# Substitutions in a minibinder against a ParB/Sulfiredoxin domain-containing protein

The target is a ParB/Sulfiredoxin domain-containing protein.

Target sequence: MSITSAAVDLITLINGLKVPVGSLGMTRQSMPQIDDDKLDRFIDELAERQIDMSEETVNVSELRLMQAEINKHKIWALMRVLRSKKGLRPIIITRDDYVLDGSHRMVAKLNKGPRTKIKVIRINMNALALVRMINSDRHSFGVRYRSYSGKELDGEG

Starting binder sequence: MIIEVFGLEIDLEFNEKGEVKKVTVKSKDYTEEELKDIKDGDMSKNEQKAVASVIAIYLVMKEMGKSEEEIRKTEDKVVKLLLGD

The predicted pose of the binder on its target:
């Protein structure tokens, strides 16, 4: 069976997706990666450093991207996944409204409507300061980075 | 029927009515560029499998001439299977 016609139709759907204007311009390689099995460690390290976190409901259109790159195919598919599934990994944002973790979910929610409300975990620290702190002690936070050549960069895990 | 999405091999098995009865997802050997796209820090491994499966279901069922409602029902069933209730 040929899937060429369906692939063209999908490209048309994907080209209609909205992506937020403006970002901190961080590449995927420069974004801290929190693996599923490291999420609790990451949160515990923030708490150990007495950095306040709060669960909040925010208007998705208020959020900004740290990462410059977004995969529209993943956005489209994620919108359909989120239709039928709750309890996915929380979106984590900074004090100044940047998305640290959950960029694709944020954009997926934005495309459901600009007034969409979402629950987030807000870290009470500005994005650039937070990234610098994580980078200064990657092992304690358990984060990884993607390599420029495509290899995963090790974080202490 | 087997298709590759985001470096994952998605095997969709259909019954005689053209409904999906089984979905099998496995990784395969990848280039370094493909590996970059498999794992995204904001999605778990099972979430990435669900995302890839939704793409695969759309592509295959759309070519089969299935309606959007049939495609949506299949997606929901597979997402529930892969991610739980």
């Amino acid at each position: 069976m040929s899937i060429t016609s369906a692939a063209v139709d999908l490209i048309t759907l994907i080209n209609g997706l909205k992506v937020p204007v403006g970002s901190l311009g961080m590449t995927r390689q420069s974004m801290p990666q929190i693996d599923d099995d490291k999420l609790d460690r990451f949160i515990d390290e923030l708490a150990e450093r007495q950095i306040d976190m709060s669960e909040e409901t925010v208007n998705v259109s208020e959020l900004r991207l740290m990462q410059a790159e977004i995969n529209k195919h993943k956005i489209w598919a994620l919108m359909r996944v989120l239709r039928s599934k709750k309890g996915l990994r929380p979106i984590i944002i900074t004090r100044d409204d940047y998305v640290l973790d959950g960029s694709h979910r944020m954009v997926a929610k934005l495309n459901k409507g600009p007034r969409t409300k979402i629950k987030v975990i807000r870290i009470n620290m500005n994005a650039l300061a937070l990234v610098r702190m994580i980078n200064s002690d990657r092992h304690s936070f358990g984060v990884r980075y993607r390599s420029y050549s495509g290899k995963e960069l090790d974080g202490e895990g | 029927m087997i298709i590759e999405v985001f470096g994952l091999e998605i095997d969709l098995e259909f019954n005689e009515k053209g409904e999906v009865k089984k979905v099998t997802v496995k990784s395969k050997d990848y280039t370094e560029e493909e590996l970059k796209d498999i794992k995204d820090g904001d999605m778990s491994k099972n979430e990435q499998k669900a995302v890839a499966s939704v793409i695969a279901i759309y592509l295959v069922m759309k070519e089969m001439g299935k309606s959007e409602e049939e495609i949506r029902k299949t997606e929901d069933k597979v997402v529930k299977l892969l991610l739980g209730d």

All structures and binding outcomes described here come from computation, not from experiment.

## 1. Candidate G41N, S44V, E47P

Together, G41N, S44V and E47P are predicted to be very harmful. In the starting binder, the backbone of loop residue G41 hydrogen-bonds to target Q33, S44 grazes target D36, and E47 in helix 2 rests against target L88. The candidate cannot be placed reliably on the target. Losing a flexible glycine or introducing a helical proline could distort this segment, but neither is tested alone.

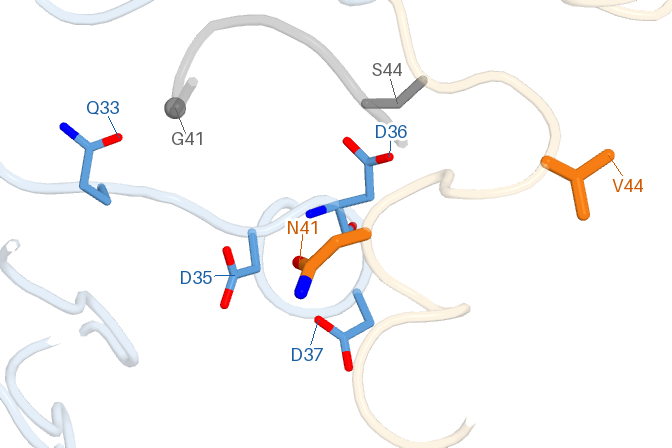
G41N and S44V, overlaid on the earlier design's pose near target Q33, D35, D36 and D37, with old side chains gray, new ones orange and target residues blue. Throughout, dashed lines are the polar contacts of just the one model drawn; the discussion ignores those that don't recur across predictions.

## 2. Candidate L59R

L59R is expected to reduce affinity. The leucine, in helix 2, lies against target I3, A6, A7 and L10, whereas arginine only brushes target H73. A charged side chain probably suits this nonpolar patch poorly.

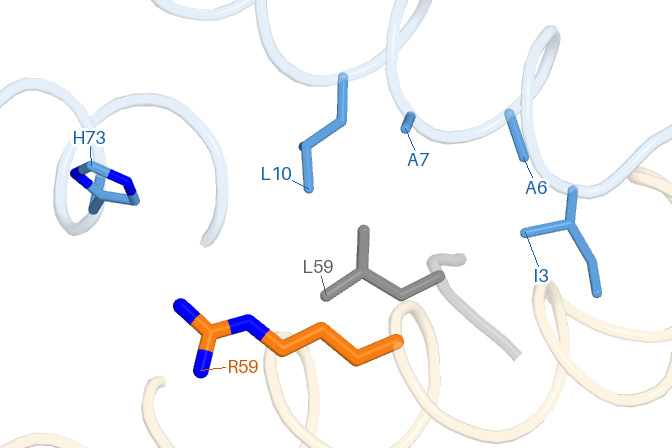
L59R with target I3, A6, A7, L10 and H73.

## 3. Candidate K39E, V54L, K62M

With K39E, V54L and K62M, the binder is far less likely to bind, by the model. Reversing the charge at loop position 39 removes a salt bridge to target D35, although the backbone hydrogen bond to target R146 survives. In helix 2, L54 trades target A77 for V81, and M62 loosens the contact with target A6. Any of these could contribute.

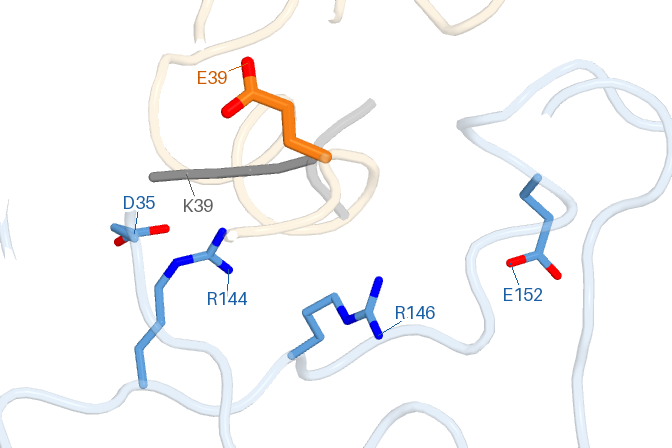
K39E with target D35, R144, R146 and E152.

## 4. Candidate D37N, I55V

The pair D37N and I55V is predicted to be harmless, though no improvement, so the starting design remains the incumbent. Binder position 37, in helix 1, gives up only glancing contacts with target R28 and K74. In helix 2, the shorter V55 keeps target W76 but loses H73 and A77, suggesting some tolerance for a smaller side chain.

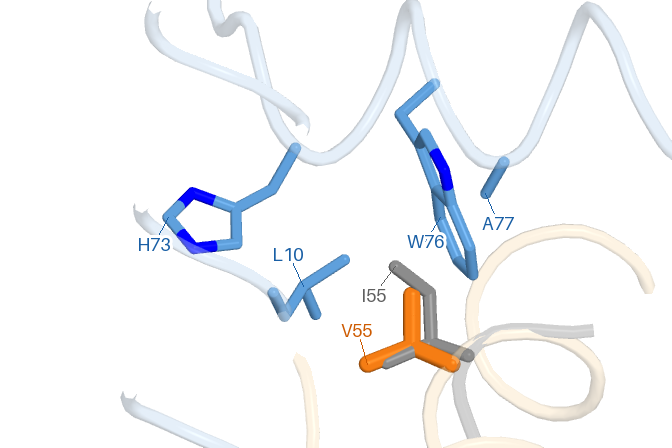
I55V with target L10, H73, W76 and A77.

## 5. Candidate F6Q, E32A, D37E

Combining F6Q, E32A and D37E is expected to leave affinity about unchanged, and none is retained. Loop residue Q6 preserves the phenylalanine's contact with target K74 and adds a hydrogen bond to target N71. In helix 1, A32 meets target Y148 and the E37 backbone bonds to target K74. Binder Y58 meanwhile loses target L13, which may offset these gains.

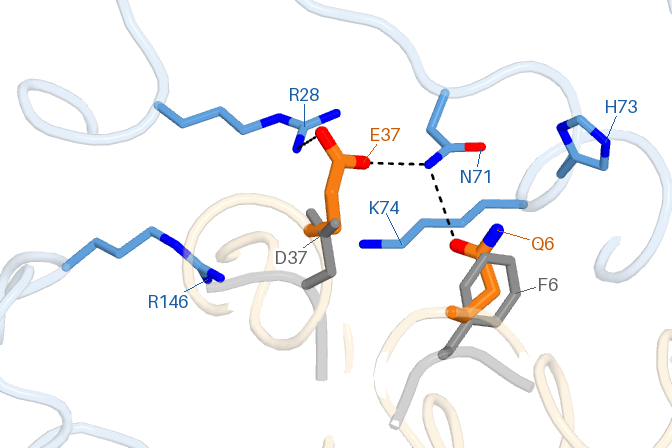
F6Q and D37E with target R28, N71, H73, K74 and R146.

## 6. Candidate K26R

K26R is predicted to be helpful, and this candidate becomes the incumbent. Neither lysine nor arginine at this strand 3 position touches the target consistently, so the contacts do not explain the gain.

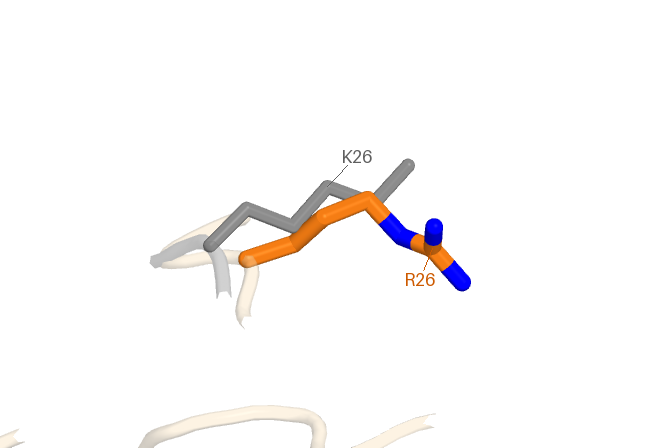
K26R, with no target residue near enough to be drawn.

## 7. Candidate D40I

A large reduction in affinity is expected from D40I. In the incumbent, this loop aspartate forms salt bridges with target R28 and K74 and lies against target H104. Isoleucine retains only packing against K74. The basic site appears to favor a carboxylate, even with the acidic target E152 nearby.

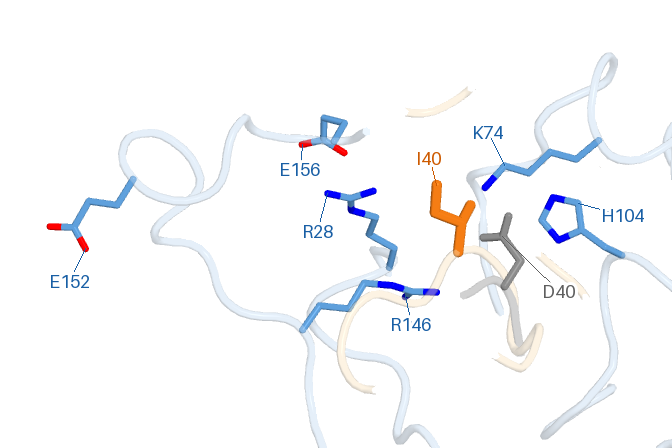
D40I with target R28, K74, H104, R146, E152 and E156.

## 8. Candidate Q48V, S53A, R72D

Q48V, S53A and R72D make the binder more likely to bind, by the model, and all are carried forward. In helix 3, R72 sits near the like charges of target R80 and R83, whereas D72 forms a salt bridge with R83. V48 and A53, in helix 2, have no persistent target contact. Turning repulsion into attraction is a plausible explanation, but R72D is not isolated.

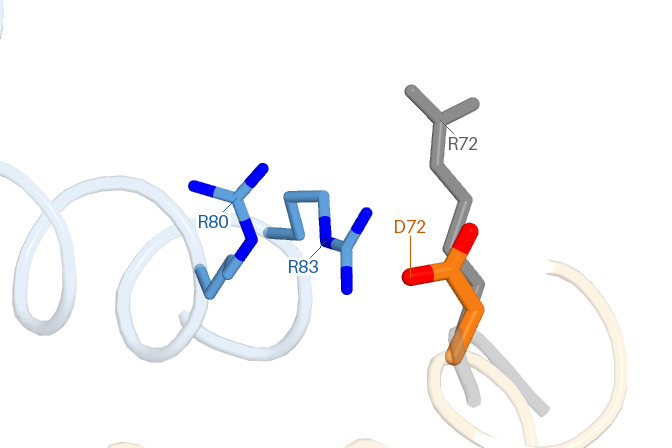
R72D with target R80 and R83.

## 9. Candidate Y30H, V54A, L83I

The model makes binding much less likely with Y30H, V54A and L83I. Loop position 30 loses a hydrogen bond to the backbone of target S149 and its packing against target K151. V54 covers target W76, A77 and R80, but alanine scarcely reaches W76. In helix 3, I83 keeps target K85 and loses V81. The combined loss of packing may be responsible.

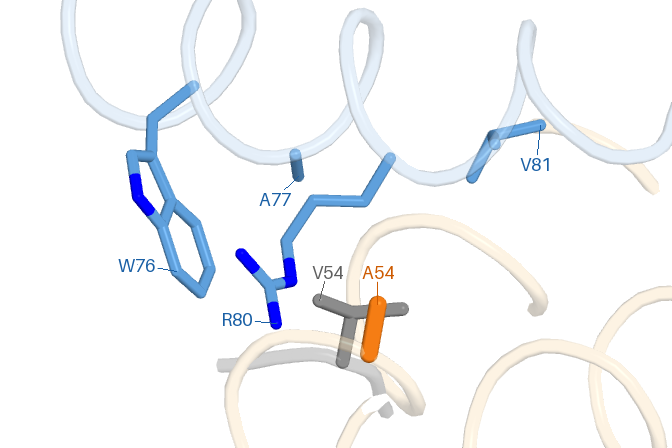
V54A with target W76, A77, R80 and V81.

## 10. Candidate D40S, E63R, M64F

The set D40S, E63R and M64F is predicted to be strongly harmful. S40 hydrogen-bonds to target K74 but cannot replace the salt bridges, consistent with D40I. In helix 2, E63 bonds to the backbone of target S5 and A6, whereas R63 only lies against target I3. F64 loses the methionine's contact with target M1. The individual costs cannot be separated.

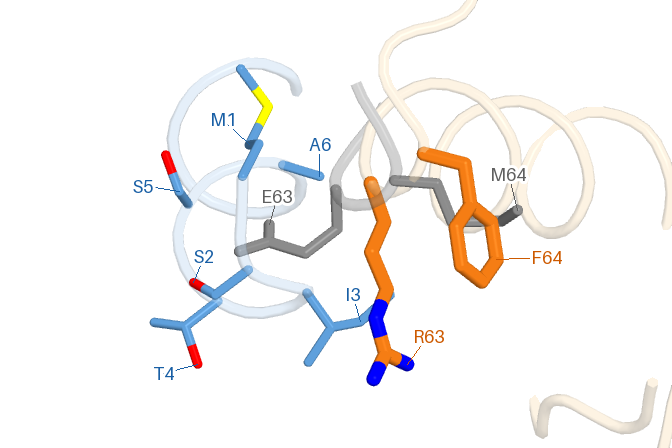
E63R and M64F with target M1, S2, I3, T4, S5 and A6.

## 11. Candidate F6E, I55V, E63L

F6E, I55V and E63L are together expected to reduce affinity sharply, and no dependable binding arrangement emerges. In the incumbent, F6 lies against target H73 and K74, and I55 against target L10, H73, W76 and A77. Leucine cannot make the side-chain hydrogen bonds that E63 offers the target backbone. I55V is tolerated in candidate 4, so suspicion falls on the other substitutions or on the combination.

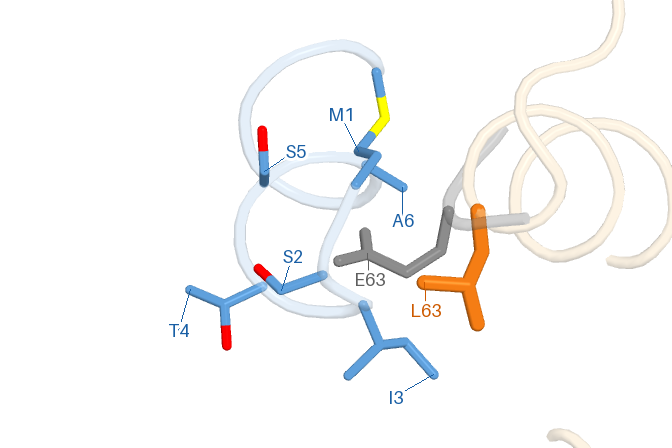
E63L with target M1, S2, I3, T4, S5 and A6.

## 12. Candidate K45H, E47D

K45H with E47D is expected to enhance affinity, and both enter the incumbent. Both sit in helix 2, where position 45 has no lasting target contact before or after, and D47 preserves the glutamate's salt bridge with target K85. Binder K80 gains target S84, while the hydrogen bond from binder Y30 to the backbone of target S149 disappears. These shifts offer no clear explanation.

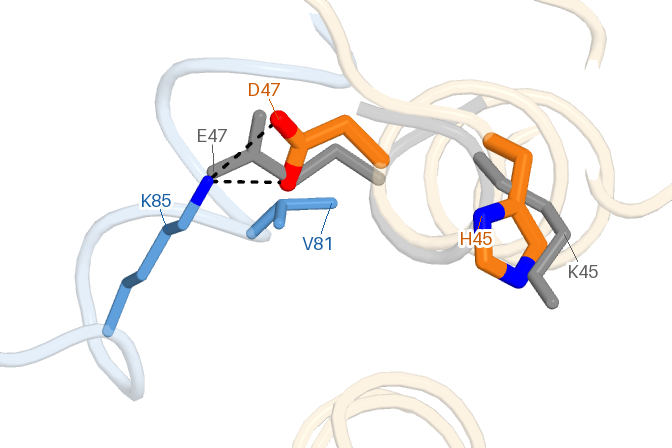
E47D and K45H with target V81 and K85.

## 13. Candidate D47H, E75F

Binding is far less likely, by the model, after D47H and E75F. H47 loses the salt bridge to target K85 and only skims target V81 and L88. In helix 3, F75 lies against target W76 and R80 but forfeits the glutamate's salt bridges to R80 and R83. The binder also shifts on the target. Aromatic contact seems a poor replacement for charge pairing on this basic surface.

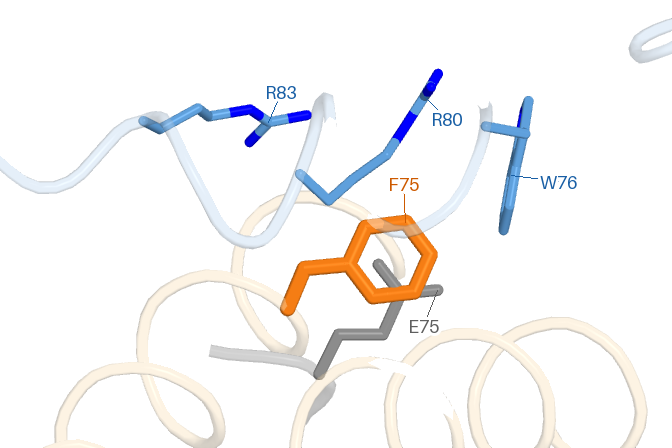
E75F with target W76, R80 and R83.

## 14. Candidate L83G

On its own, L83G is predicted to be very harmful. The leucine, near the end of helix 3, rests on target S84 and K85, and glycine keeps neither contact. Lost packing probably matters, and glycine may also weaken the helix.

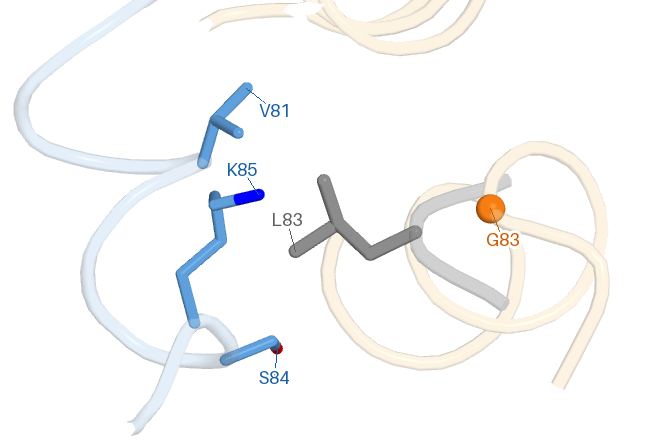
L83G with target V81, S84 and K85.

## 15. Candidate V51F, D72E

Affinity is expected to fall steeply with V51F and D72E. In helix 2, F51 keeps the valine's contacts with target K74, A77 and L78 and adds V81. E72 touches target R83 but lacks the salt bridge that D72 now makes with target R80. Binder D40 also loses its bridge to target K74. The bulky ring may displace neighboring contacts, although D72E could share the cost.

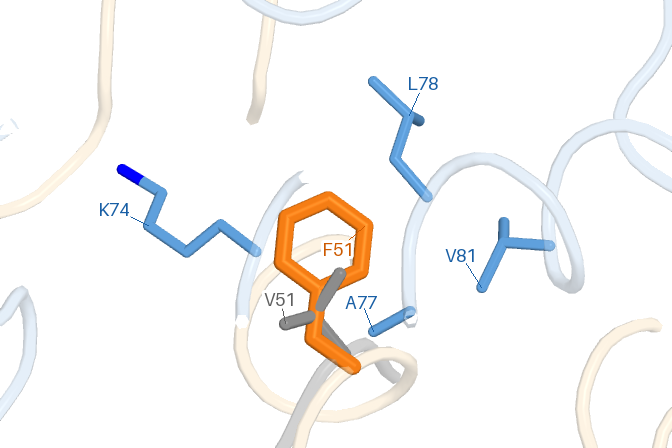
V51F with target K74, A77, L78 and V81.

## 16. Candidate D37T, K39R, K62G

The combination of D37T, K39R and K62G is predicted to be highly harmful. Binder position 37 loses a salt bridge to target R144 and a backbone hydrogen bond to target R146. R39 gains a salt bridge with target D36 and hydrogen bonds to target I34 and R144, but binder D42 parts from target H104. G62 gives up target D9 and most contact with A6. The new bonds apparently fail to compensate.

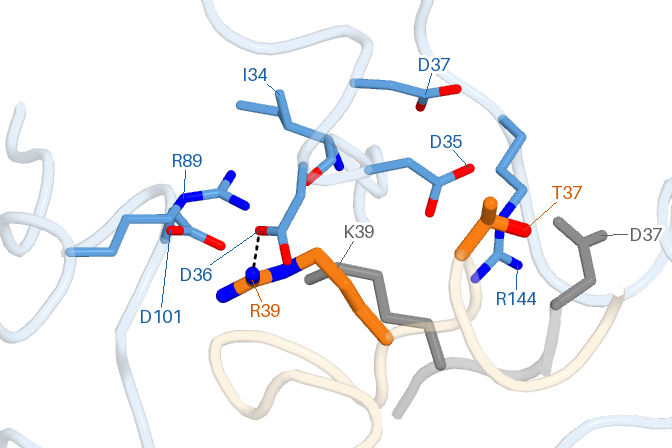
K39R and D37T with target I34, D35, D36, D37, R89, D101 and R144.

## 17. Candidate I38V, M43S

I38V and M43S leave the binder much less likely to bind, by the model. Loop position 38 moves from target G150 to L153. M43, in the same loop, nestles against target L78 and H104, whereas serine holds neither, and binder D42 again loses contacts with H104. Methionine may anchor the loop, though it is not tested separately.

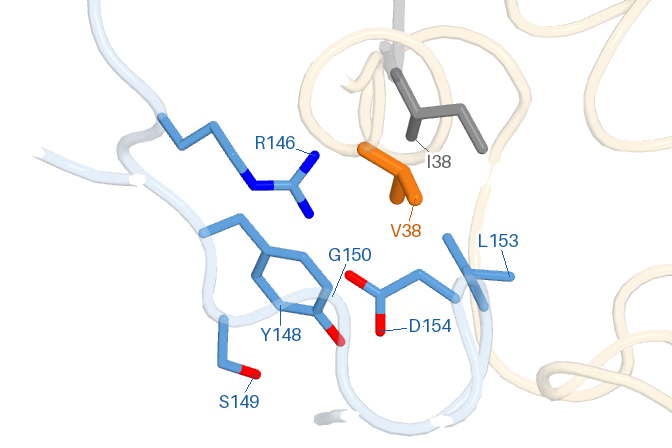
I38V with target R146, Y148, S149, G150, L153 and D154.

## 18. Candidate I55Y

The model predicts I55Y to be harmful. Tyrosine keeps the isoleucine's contacts with target L10, H73, W76 and A77 and adds a hydrogen bond to H73. However, binder V54 loses target W76 and A77, and binder Y58 loses target L13. Since valine can be tolerated here, the larger ring may be disturbing the fit of helix 2.

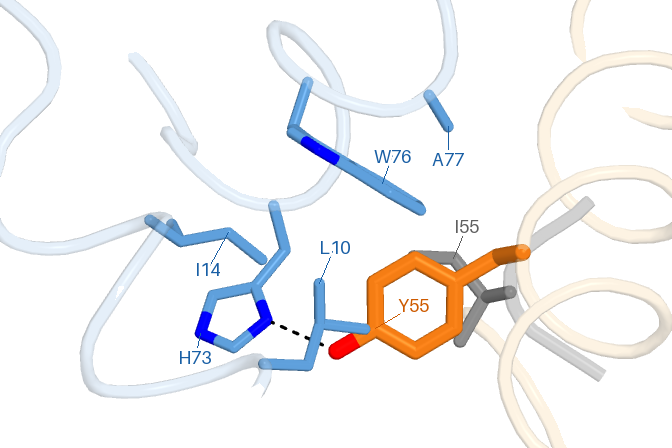
I55Y with target L10, I14, H73, W76 and A77.

## Final design and target preferences

The best design is candidate 12, carrying K26R, K45H, E47D, Q48V, S53A and R72D. It is far more likely to bind than the starting design, by the model, and its interface is predicted with confidence.

Final binder sequence: MIIEVFGLEIDLEFNEKGEVKKVTVRSKDYTEEELKDIKDGDMSHNDVKAVAAVIAIYLVMKEMGKSEEEIDKTEDKVVKLLLGD

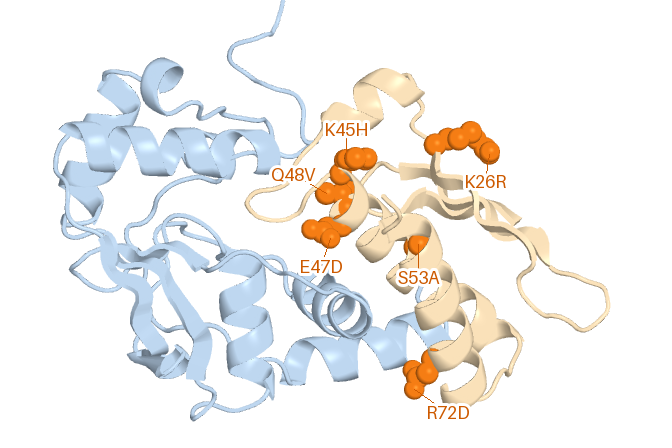
The final complex, with the target pale blue, the binder pale orange and side chains that differ from the start as orange spheres.

The predictions favor a closely fitted, nonpolar face on binder helix 2. V51, V54, I55, Y58 and L59 cover target A6, A7, L10, L13, W76, A77 and L78, with K62 and E63 beside target A6. Medium-sized aliphatic residues appear to suit positions 51, 54, 55 and 59. Binder M43 against target L78 and H104, and L83 against target S84 and K85, extend the packing.

Around this core, the predictions favor acidic side chains facing the target's basic residues. Binder D40 pairs with target R28 and K74, D42 with R105, D47 with K85, and D72, E75 and D76 with R80 and R83.

Single substitutions argue against a charged arginine at binder position 59, a nonpolar residue at 40, a bulky ring at 55 and glycine at 83. Combined substitutions suggest, less firmly, avoiding small side chains at 43 and 54, extra bulk at 51 and 54, and loss of the acids at 47, 63 and 75. A new contact is not enough for a predicted gain, especially when neighboring residues lose theirs.